# Mutating a minibinder against an alpha/beta hydrolase

The surface this binder covers, on an alpha/beta hydrolase from *Paucilactobacillus nenjiangensis*, is made mostly of loops, with contributions from helices and strands. It mixes hydrophobic side chains, charged groups and exposed backbone.

Target sequence: MNNEHISYTPGTSNAPVIMLHGTGGDENDLLPIANVLFPEQPKIGIRGRLMEQGLTRYFAHHPDGSFDQTSLENETQWLLATIAEVIETYQLDDESVTVLGYSNGANMALYAALTGRTFFKTAILLHPMLVSDDFSDDIADDVNLWASYGDNDPIVTPENFASLVSEAEKRYFNLSTFKSNMGHAITKEEILDAAQWLHSQQ

The starting minibinder, 75 residues long: MELTEEDLRELERKLQEFVDSYDPDDIDLAELQDKLQDYVDSLLDDDDDDDDFVMMEVPVKDKDGKTYYLQVIFF

The two are predicted to dock like this:
Amino acid sequence: MNNEHISYTPGTSNAPVIMLHGTGGDENDLLPIANVLFPEQPKIGIRGRLMEQGLTRYFAHHPDGSFDQTSLENETQWLLATIAEVIETYQLDDESVTVLGYSNGANMALYAALTGRTFFKTAILLHPMLVSDDFSDDIADDVNLWASYGDNDPIVTPENFASLVSEAEKRYFNLSTFKSNMGHAITKEEILDAAQWLHSQQ
Amino acid sequence: MELTEEDLRELERKLQEFVDSYDPDDIDLAELQDKLQDYVDSLLDDDDDDDDFVMMEVPVKDKDGKTYYLQVIFF
Repeated sequence: MNNEHISYTPGTSNAPVIMLHGTGGDENDLLPIANVLFPEQPKIGIRGRLMEQGLTRYFAHHPDGSFDQTSLENETQWLLATIAEVIETYQLDDESVTVLGYSNGANMALYAALTGRTFFKTAILLHPMLVSDDFSDDIADDVNLWASYGDNDPIVTPENFASLVSEAEKRYFNLSTFKSNMGHAITKEEILDAAQWLHSQQ
Repeated sequence: MELTEEDLRELERKLQEFVDSYDPDDIDLAELQDKLQDYVDSLLDDDDDDDDFVMMEVPVKDKDGKTYYLQVIFF
């Protein structure tokens, strides 16, 4: 597949890792982290289609800074269709999908899961937040979520993250959380904790 | 070089001071992100032989008080 929004890094297995970047990022930003956490799995990076102020994003804001719920839904549908196309193109296992997401990209994966469209068995969500309040009641007790958050994160409030945990627990996600001391930044300590957690799922 | 928590907090402060020094009417956010990345690269240039990496988003406010987030990456 020759799509400027897609990167593909082959692995020795067919269980894909879908990488979803933060605001202003690209399809390769998470590859170093993905190689540490998933050394054998193929990596699929997907760059968001939208640009706001020259910064890449998966979904838009309204002028007042609130999240555009129509954009969020439209781009979620595009993302899901794109993932399905990539899995078919590279003959990957659609029943063993892992997500690695940061910030804006993590929020997309979480929104898909909370609206009953979970496409993954395992997700490493680095500093996610809730970006909607209209979710399905679908149960997801076969889905493993690891989510980090930081002290004094200027983007993800304690109240938002508490609501995130509550919504995941209501749906029986197998949830683990990690608290970092470094706001919205990705730290080595949280990646090491995620690695330990992944090994415990074997 | 492995960055400690203290190193990361100092980096966050320096990056925040950098973005706070600009006038959003004089530069667009994509340009500011590029400048911020150049600044980060200059602060960590001699330490790039470690396998560690950091990603962070730095908040910046325009004159109307709207917050935007600039991503920086270093390895």

Every structure and binding outcome here is computed, with nothing measured at the bench. Each variant carries mutations chosen by a script and is compared with the running best from which it is made. Mutations always refer to the binder, and target residues are identified as such.

## L29Q

After L29Q, the binder is predicted to hold the target more loosely than the starting design does. L29, in the second helix, rests against target Q53 and L55. With glutamine there, the binder has no reliable placement. A polar amide is probably a poor substitute for leucine beside that hydrophobic target side chain, and the mutation is dropped.

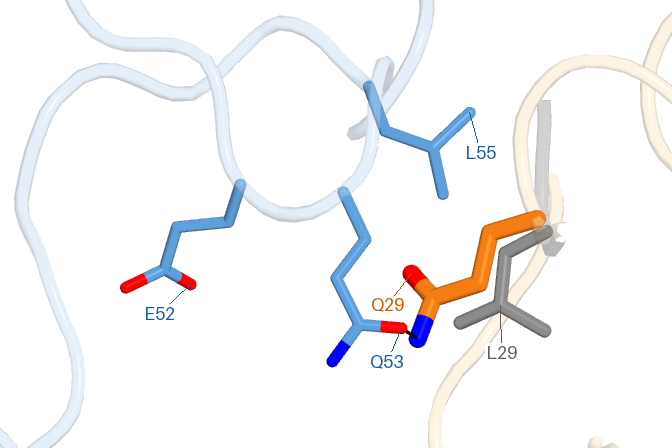
L29Q beside target E52, Q53 and L55, with the old side chain gray, the new one orange and target residues blue. Each close-up shows one of several predicted models, with close polar atoms joined by dashes; the description keeps to bonds found in a majority of the models.

## E2N, L70A and Q71E

For predicted binding, E2N, L70A and Q71E are together neutral. Position 2 loses a marginal contact with target K188, and the short A70 no longer reaches target L55. E71 gives up hydrogen bonds to target G22 and D29 and puts a negative charge near that aspartate. New hydrogen bonds from binder E12 and D52 to the target backbone may compensate. The starting design stays.

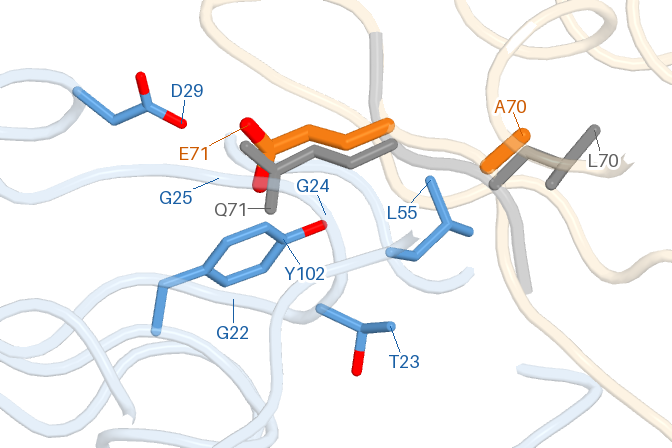
Q71E and L70A, with target G22, D29 and L55 among the residues shown.

## Q33M, P59W and L70V

Following Q33M, P59W and L70V, the modelled complex is less stable. Q33 normally hydrogen-bonds to the backbone of target G24 and, like L70, touches target L55, while P59 only grazes target P154. Methionine cannot replace that amide bond, but the variant's pose is uncertain and any of the mutations could be responsible. None is kept.

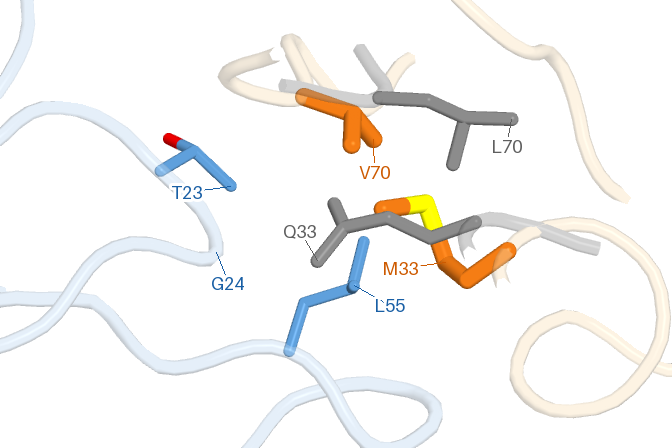
Q33M and L70V near target T23, G24 and L55.

## Y69W

After Y69W, the binder is expected to hold on about as tightly as the running best. Tyrosine, on the second strand, lies against target I155. The larger tryptophan also reaches target P154, but the extra coverage brings no clear benefit, so Y69 stays.

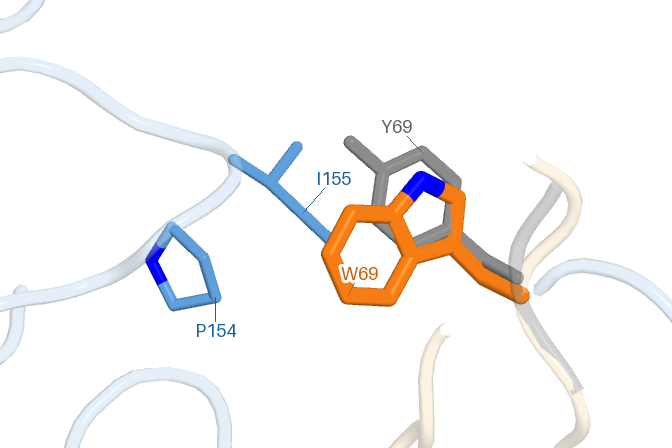
Y69W beside target P154 and I155.

## E5H, M55L and Y68H

The combination of E5H, M55L and Y68H is neutral for computed binding. Position 5 switches its hydrogen bond from target N181 to E189. Leucine at 55, on the first strand, keeps the backbone bond to target I186 and the packing against target Y102 and I186, but loses target D29 and L30. H68 adds a hydrogen bond to target Q53. These trades may cancel, and none is carried forward.

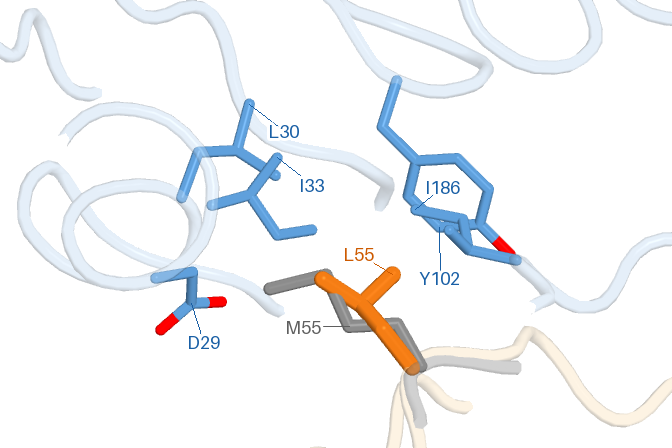
M55L among target D29, L30, I33, Y102 and I186.

## E5D, R9K and L29F

Following E5D, R9K and L29F, the predicted complex is about equally stable. Each swap preserves the general chemistry. D5 and K9 still hydrogen-bond to target N181, though D5 sits near the like charge of target E189. F29 covers target Q53 and L55 as leucine does, suggesting room for another hydrophobic residue here. The running best is unchanged.

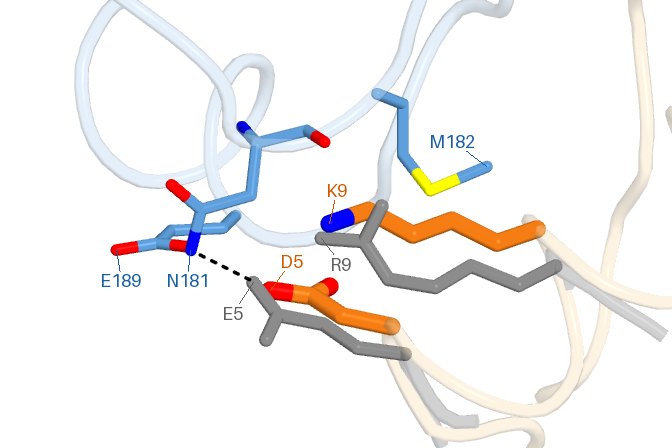
E5D and R9K near target N181, M182 and E189.

## E12Q

After E12Q, the binder is predicted to grip more tightly than the running best. E12, in the first helix, only brushes target M182 and A185. Glutamine has a similar shape but is uncharged and can donate a hydrogen bond, and it forms one with the backbone of target M182.

That bond plausibly helps, although nearby contacts shift too: binder D52 gains a backbone bond with target K188, and binder F53 moves from target I33 to M182 and A185. This variant becomes the running best.

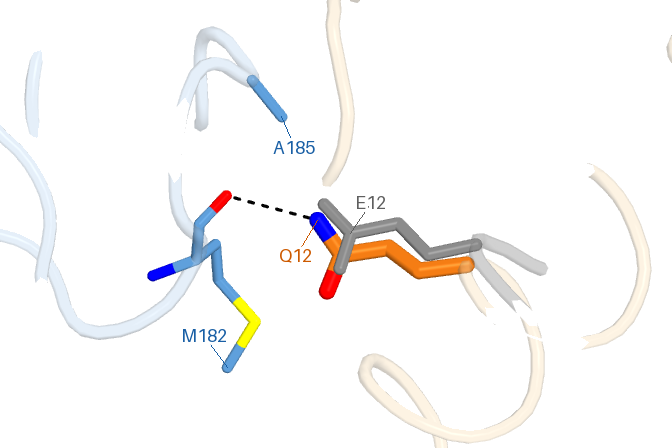
E12Q beside target M182 and A185.

## E5F, L8V and M56W

For modelled binding, E5F, L8V and M56W are jointly detrimental. In the running best, E5 and L8 touch target M182, and M56 meets target A185. Two bulky rings might crowd this area, but the variant cannot be docked with confidence, so the cause remains open. All three are dropped.

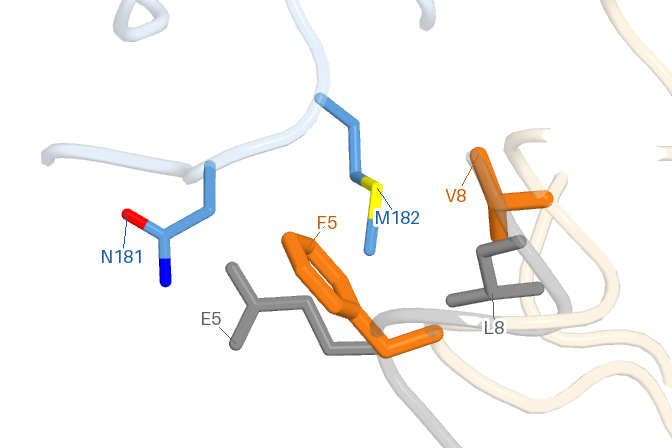
E5F and L8V near target N181 and M182.

## L29P

Following L29P, the computed complex is far less stable. The leucine that lies against target Q53 and L55 is gone, and no dependable pose emerges. Proline lacks a backbone NH and restricts backbone geometry, so it may distort this part of the second helix. Leucine stays.

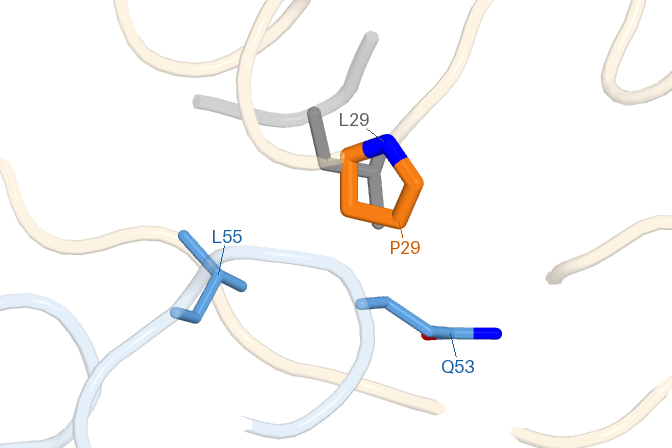
L29P beside target Q53 and L55.

## L29E, Q33N and M55Y

After L29E, Q33N and M55Y, the predicted hold is far looser. The set places a charge beside target L55, shortens the amide side chain that reaches target G24, and introduces a large ring where methionine fits among target D29, L30, Y102 and I186. Each could hurt, and there is no trustworthy pose to tell them apart. The variant is discarded.

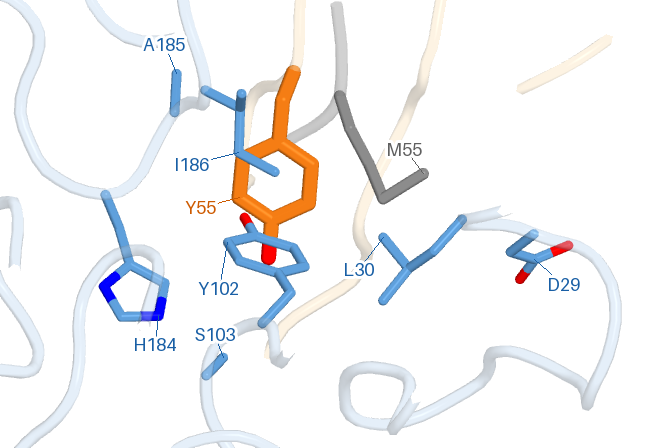
M55Y, laid onto the earlier design's pose, among target residues including D29, L30, Y102 and I186.

## D51E, M56F and Y68Q

Together, D51E, M56F and Y68Q are strongly detrimental to predicted binding. Beforehand, the backbone of D51 bonds to target K188, M56 touches target A185, and Y68 leans on target Q53. Removing that tyrosine ring or stiffening position 56 may be costly, but the new contacts are too uncertain to read. The E12Q design remains the running best.

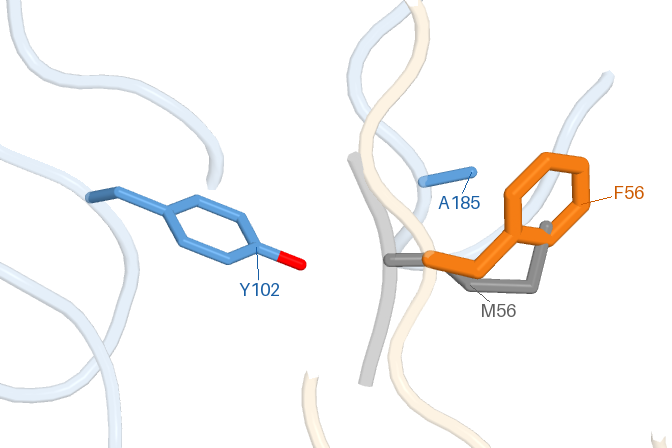
M56F near target Y102 and A185.

## Y68W

Following Y68W, the modelled complex is less stable. Tryptophan keeps the contact with target Q53 and adds target E52, so the local contacts do not explain the result. Elsewhere, some packing is gained and some lost, and binder D52 loses its backbone bond to target K188. This variant is set aside.

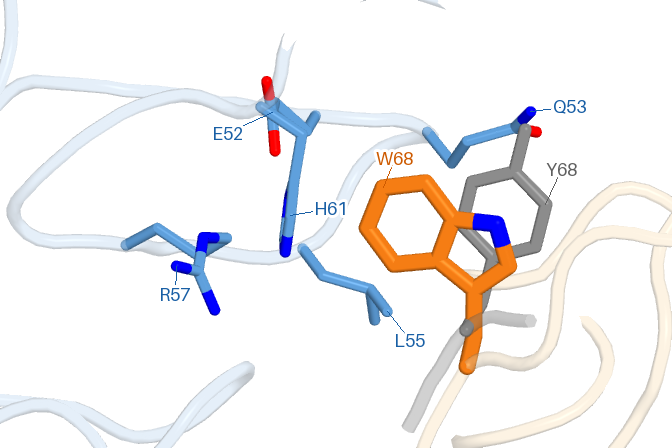
Y68W among target E52, Q53, L55, R57 and H61.

## L8M, D51E and Q71L

After L8M, D51E and Q71L, the binder is expected to hold on much more loosely. The original residues contact target M182, K188 and D29, respectively. Leucine cannot reproduce the hydrogen bond from Q71 and might leave target D29 without a polar partner. With simultaneous changes and an unresolved pose, that is only a possibility. None is retained.

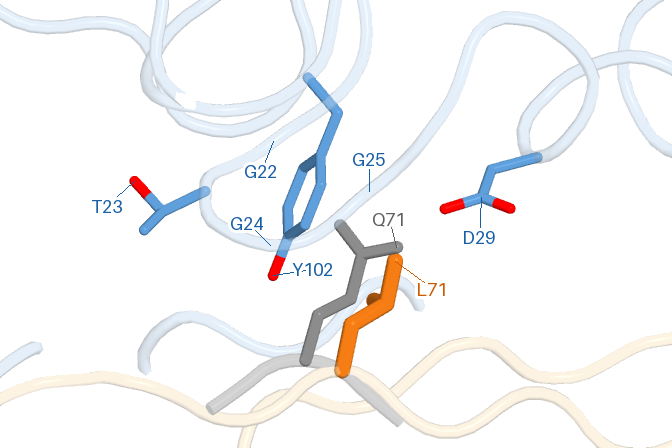
Q71L beside target G22 to G25, D29 and Y102.

## A30G, M55I and Y68W

For predicted binding, A30G, M55I and Y68W are together highly beneficial. Position 30 trades packing against target G54 for a backbone hydrogen bond with target Q53, and binder L29 gains one as well. I55 lets go of target D29 and L30 but keeps Y102 and I186, including the backbone bond to the latter. W68 spreads beyond target Q53 to E52, L55 and H61.

Glycine may let the helix approach more closely, and beta-branched isoleucine generally suits a strand. Since Y68W alone is unfavorable, its effect may depend on its companions, and no single mutation can take the credit. All three enter the running best.

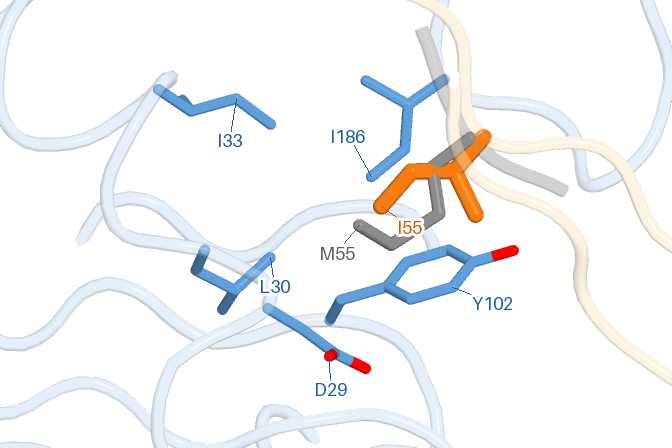
M55I among target D29, L30, I33, Y102 and I186.

## V54W, I55M and W68H

Following V54W, I55M and W68H, the computed complex is less stable. W54 reaches target T187 and K188, where valine only skims target I186, and methionine recovers target D29 and L30. H68, however, replaces the broad packing of tryptophan with a hydrogen bond to target Q53. That lost coverage may outweigh the additions. The running best stands.

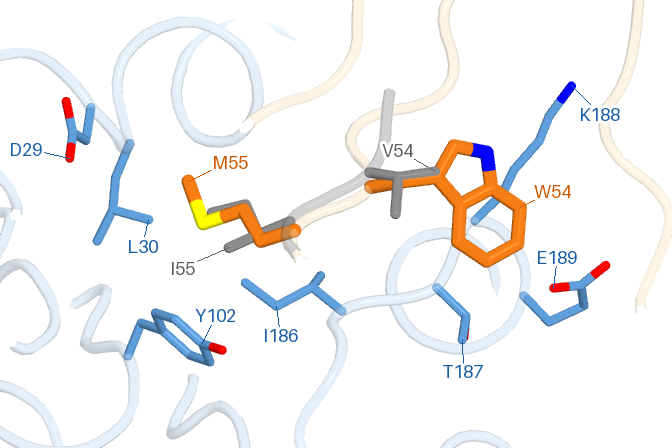
I55M and V54W with target residues including D29, Y102, I186, T187 and K188.

## L8R, Y69R and L70F

After L8R, Y69R and L70F, the modelled grip is far weaker. All three original residues meet hydrophobic partners: L8 touches target M182, Y69 target P154 and I155, and L70 target L55. Charged arginines probably suit such surfaces poorly, and phenylalanine may be too large, although no credible pose is available to check. The set is rejected.

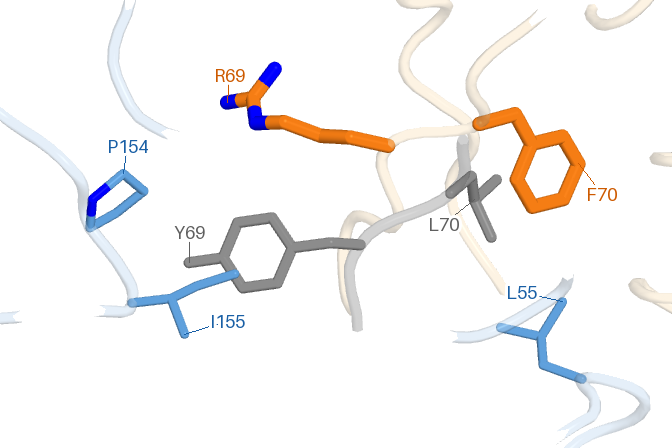
Y69R and L70F near target L55, P154 and I155.

## L8V, V54F and E57I

As a set, L8V, V54F and E57I are beneficial for computed binding. F54 turns a glancing contact into extensive packing against target I33, I186, T187, K188 and I191, with a backbone bond to target I186. I57 exchanges a hydrogen bond to target Y102 for packing against target H184, while V8 loses touch with target M182.

Filling a largely hydrophobic patch with a ring is an appealing explanation, though removing the charge at 57 could also matter. All three mutations are carried forward.

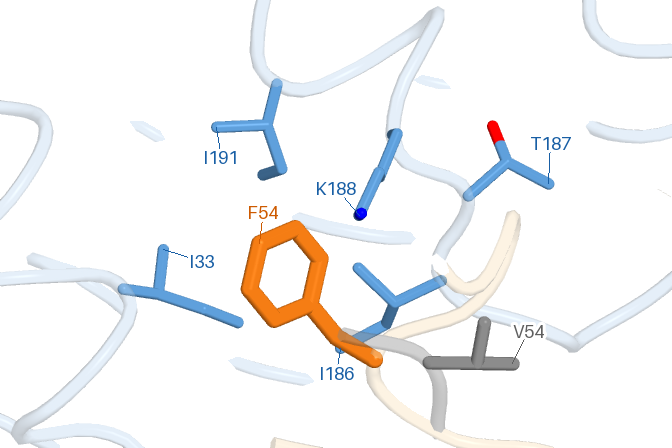
V54F among target I33, I186, T187, K188 and I191.

## E5N, L29P and Y69W

Following E5N, L29P and Y69W, the predicted complex is far less stable. Position 5 contributes little contact before or after, and W69 keeps target P154 and I155. P29 still touches target Q53 and L55 but loses the backbone bond to Q53. Proline is the likeliest cause, given its earlier effect alone and the earlier neutrality of Y69W. The variant is dropped.

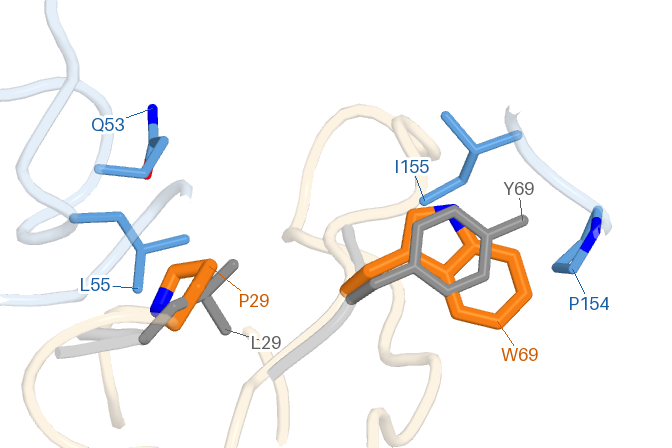
L29P and Y69W with target Q53, L55, P154 and I155.

## The resulting design

The overall best carries L8V, E12Q, A30G, V54F, M55I, E57I and Y68W. It is predicted to bind far better than the starting design, and its interface is modelled with confidence.

Final sequence: MELTEEDVRELQRKLQEFVDSYDPDDIDLGELQDKLQDYVDSLLDDDDDDDDFFIMIVPVKDKDGKTWYLQVIFF

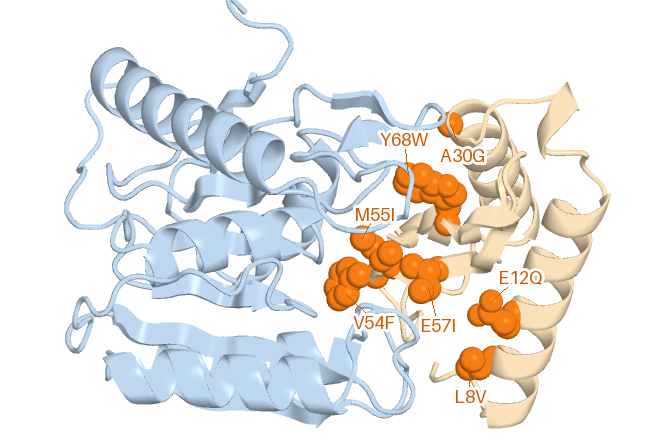
The whole final complex, with the target pale blue, the binder pale orange and side chains that differ from the start as orange spheres.

## What this target wants from a binder

The predictions favor a hydrophobic first strand whose backbone pairs with target I186. In the best design, F54 covers the patch around target I33 and I191, I55 meets target Y102, and I57 meets target H184. These residues arrive in combinations, so their individual worth is unknown.

Around target Q53 and L55, the models favor a hydrophobic residue at binder position 29, with backbone bonds from 29 and G30. A broad W68 fits alongside G30 and I55, though not as a lone mutation. Nearby on the second strand, an aromatic residue at 69 covers target P154 and I155.

Neutral amides appear to suit the polar sites. Glutamine is preferred over glutamate at 12, although its hydrogen bond is not a steady feature of the final model. Q33 bonds to the backbone of target G24, and Q71 to target D29.

The clearest things to avoid, according to the predictions, are proline and glutamine at 29. More tentatively, because they appear only in groups, the models disfavor aromatic rings at 55 or 56, arginines against the hydrophobic patches, and replacements for Q33.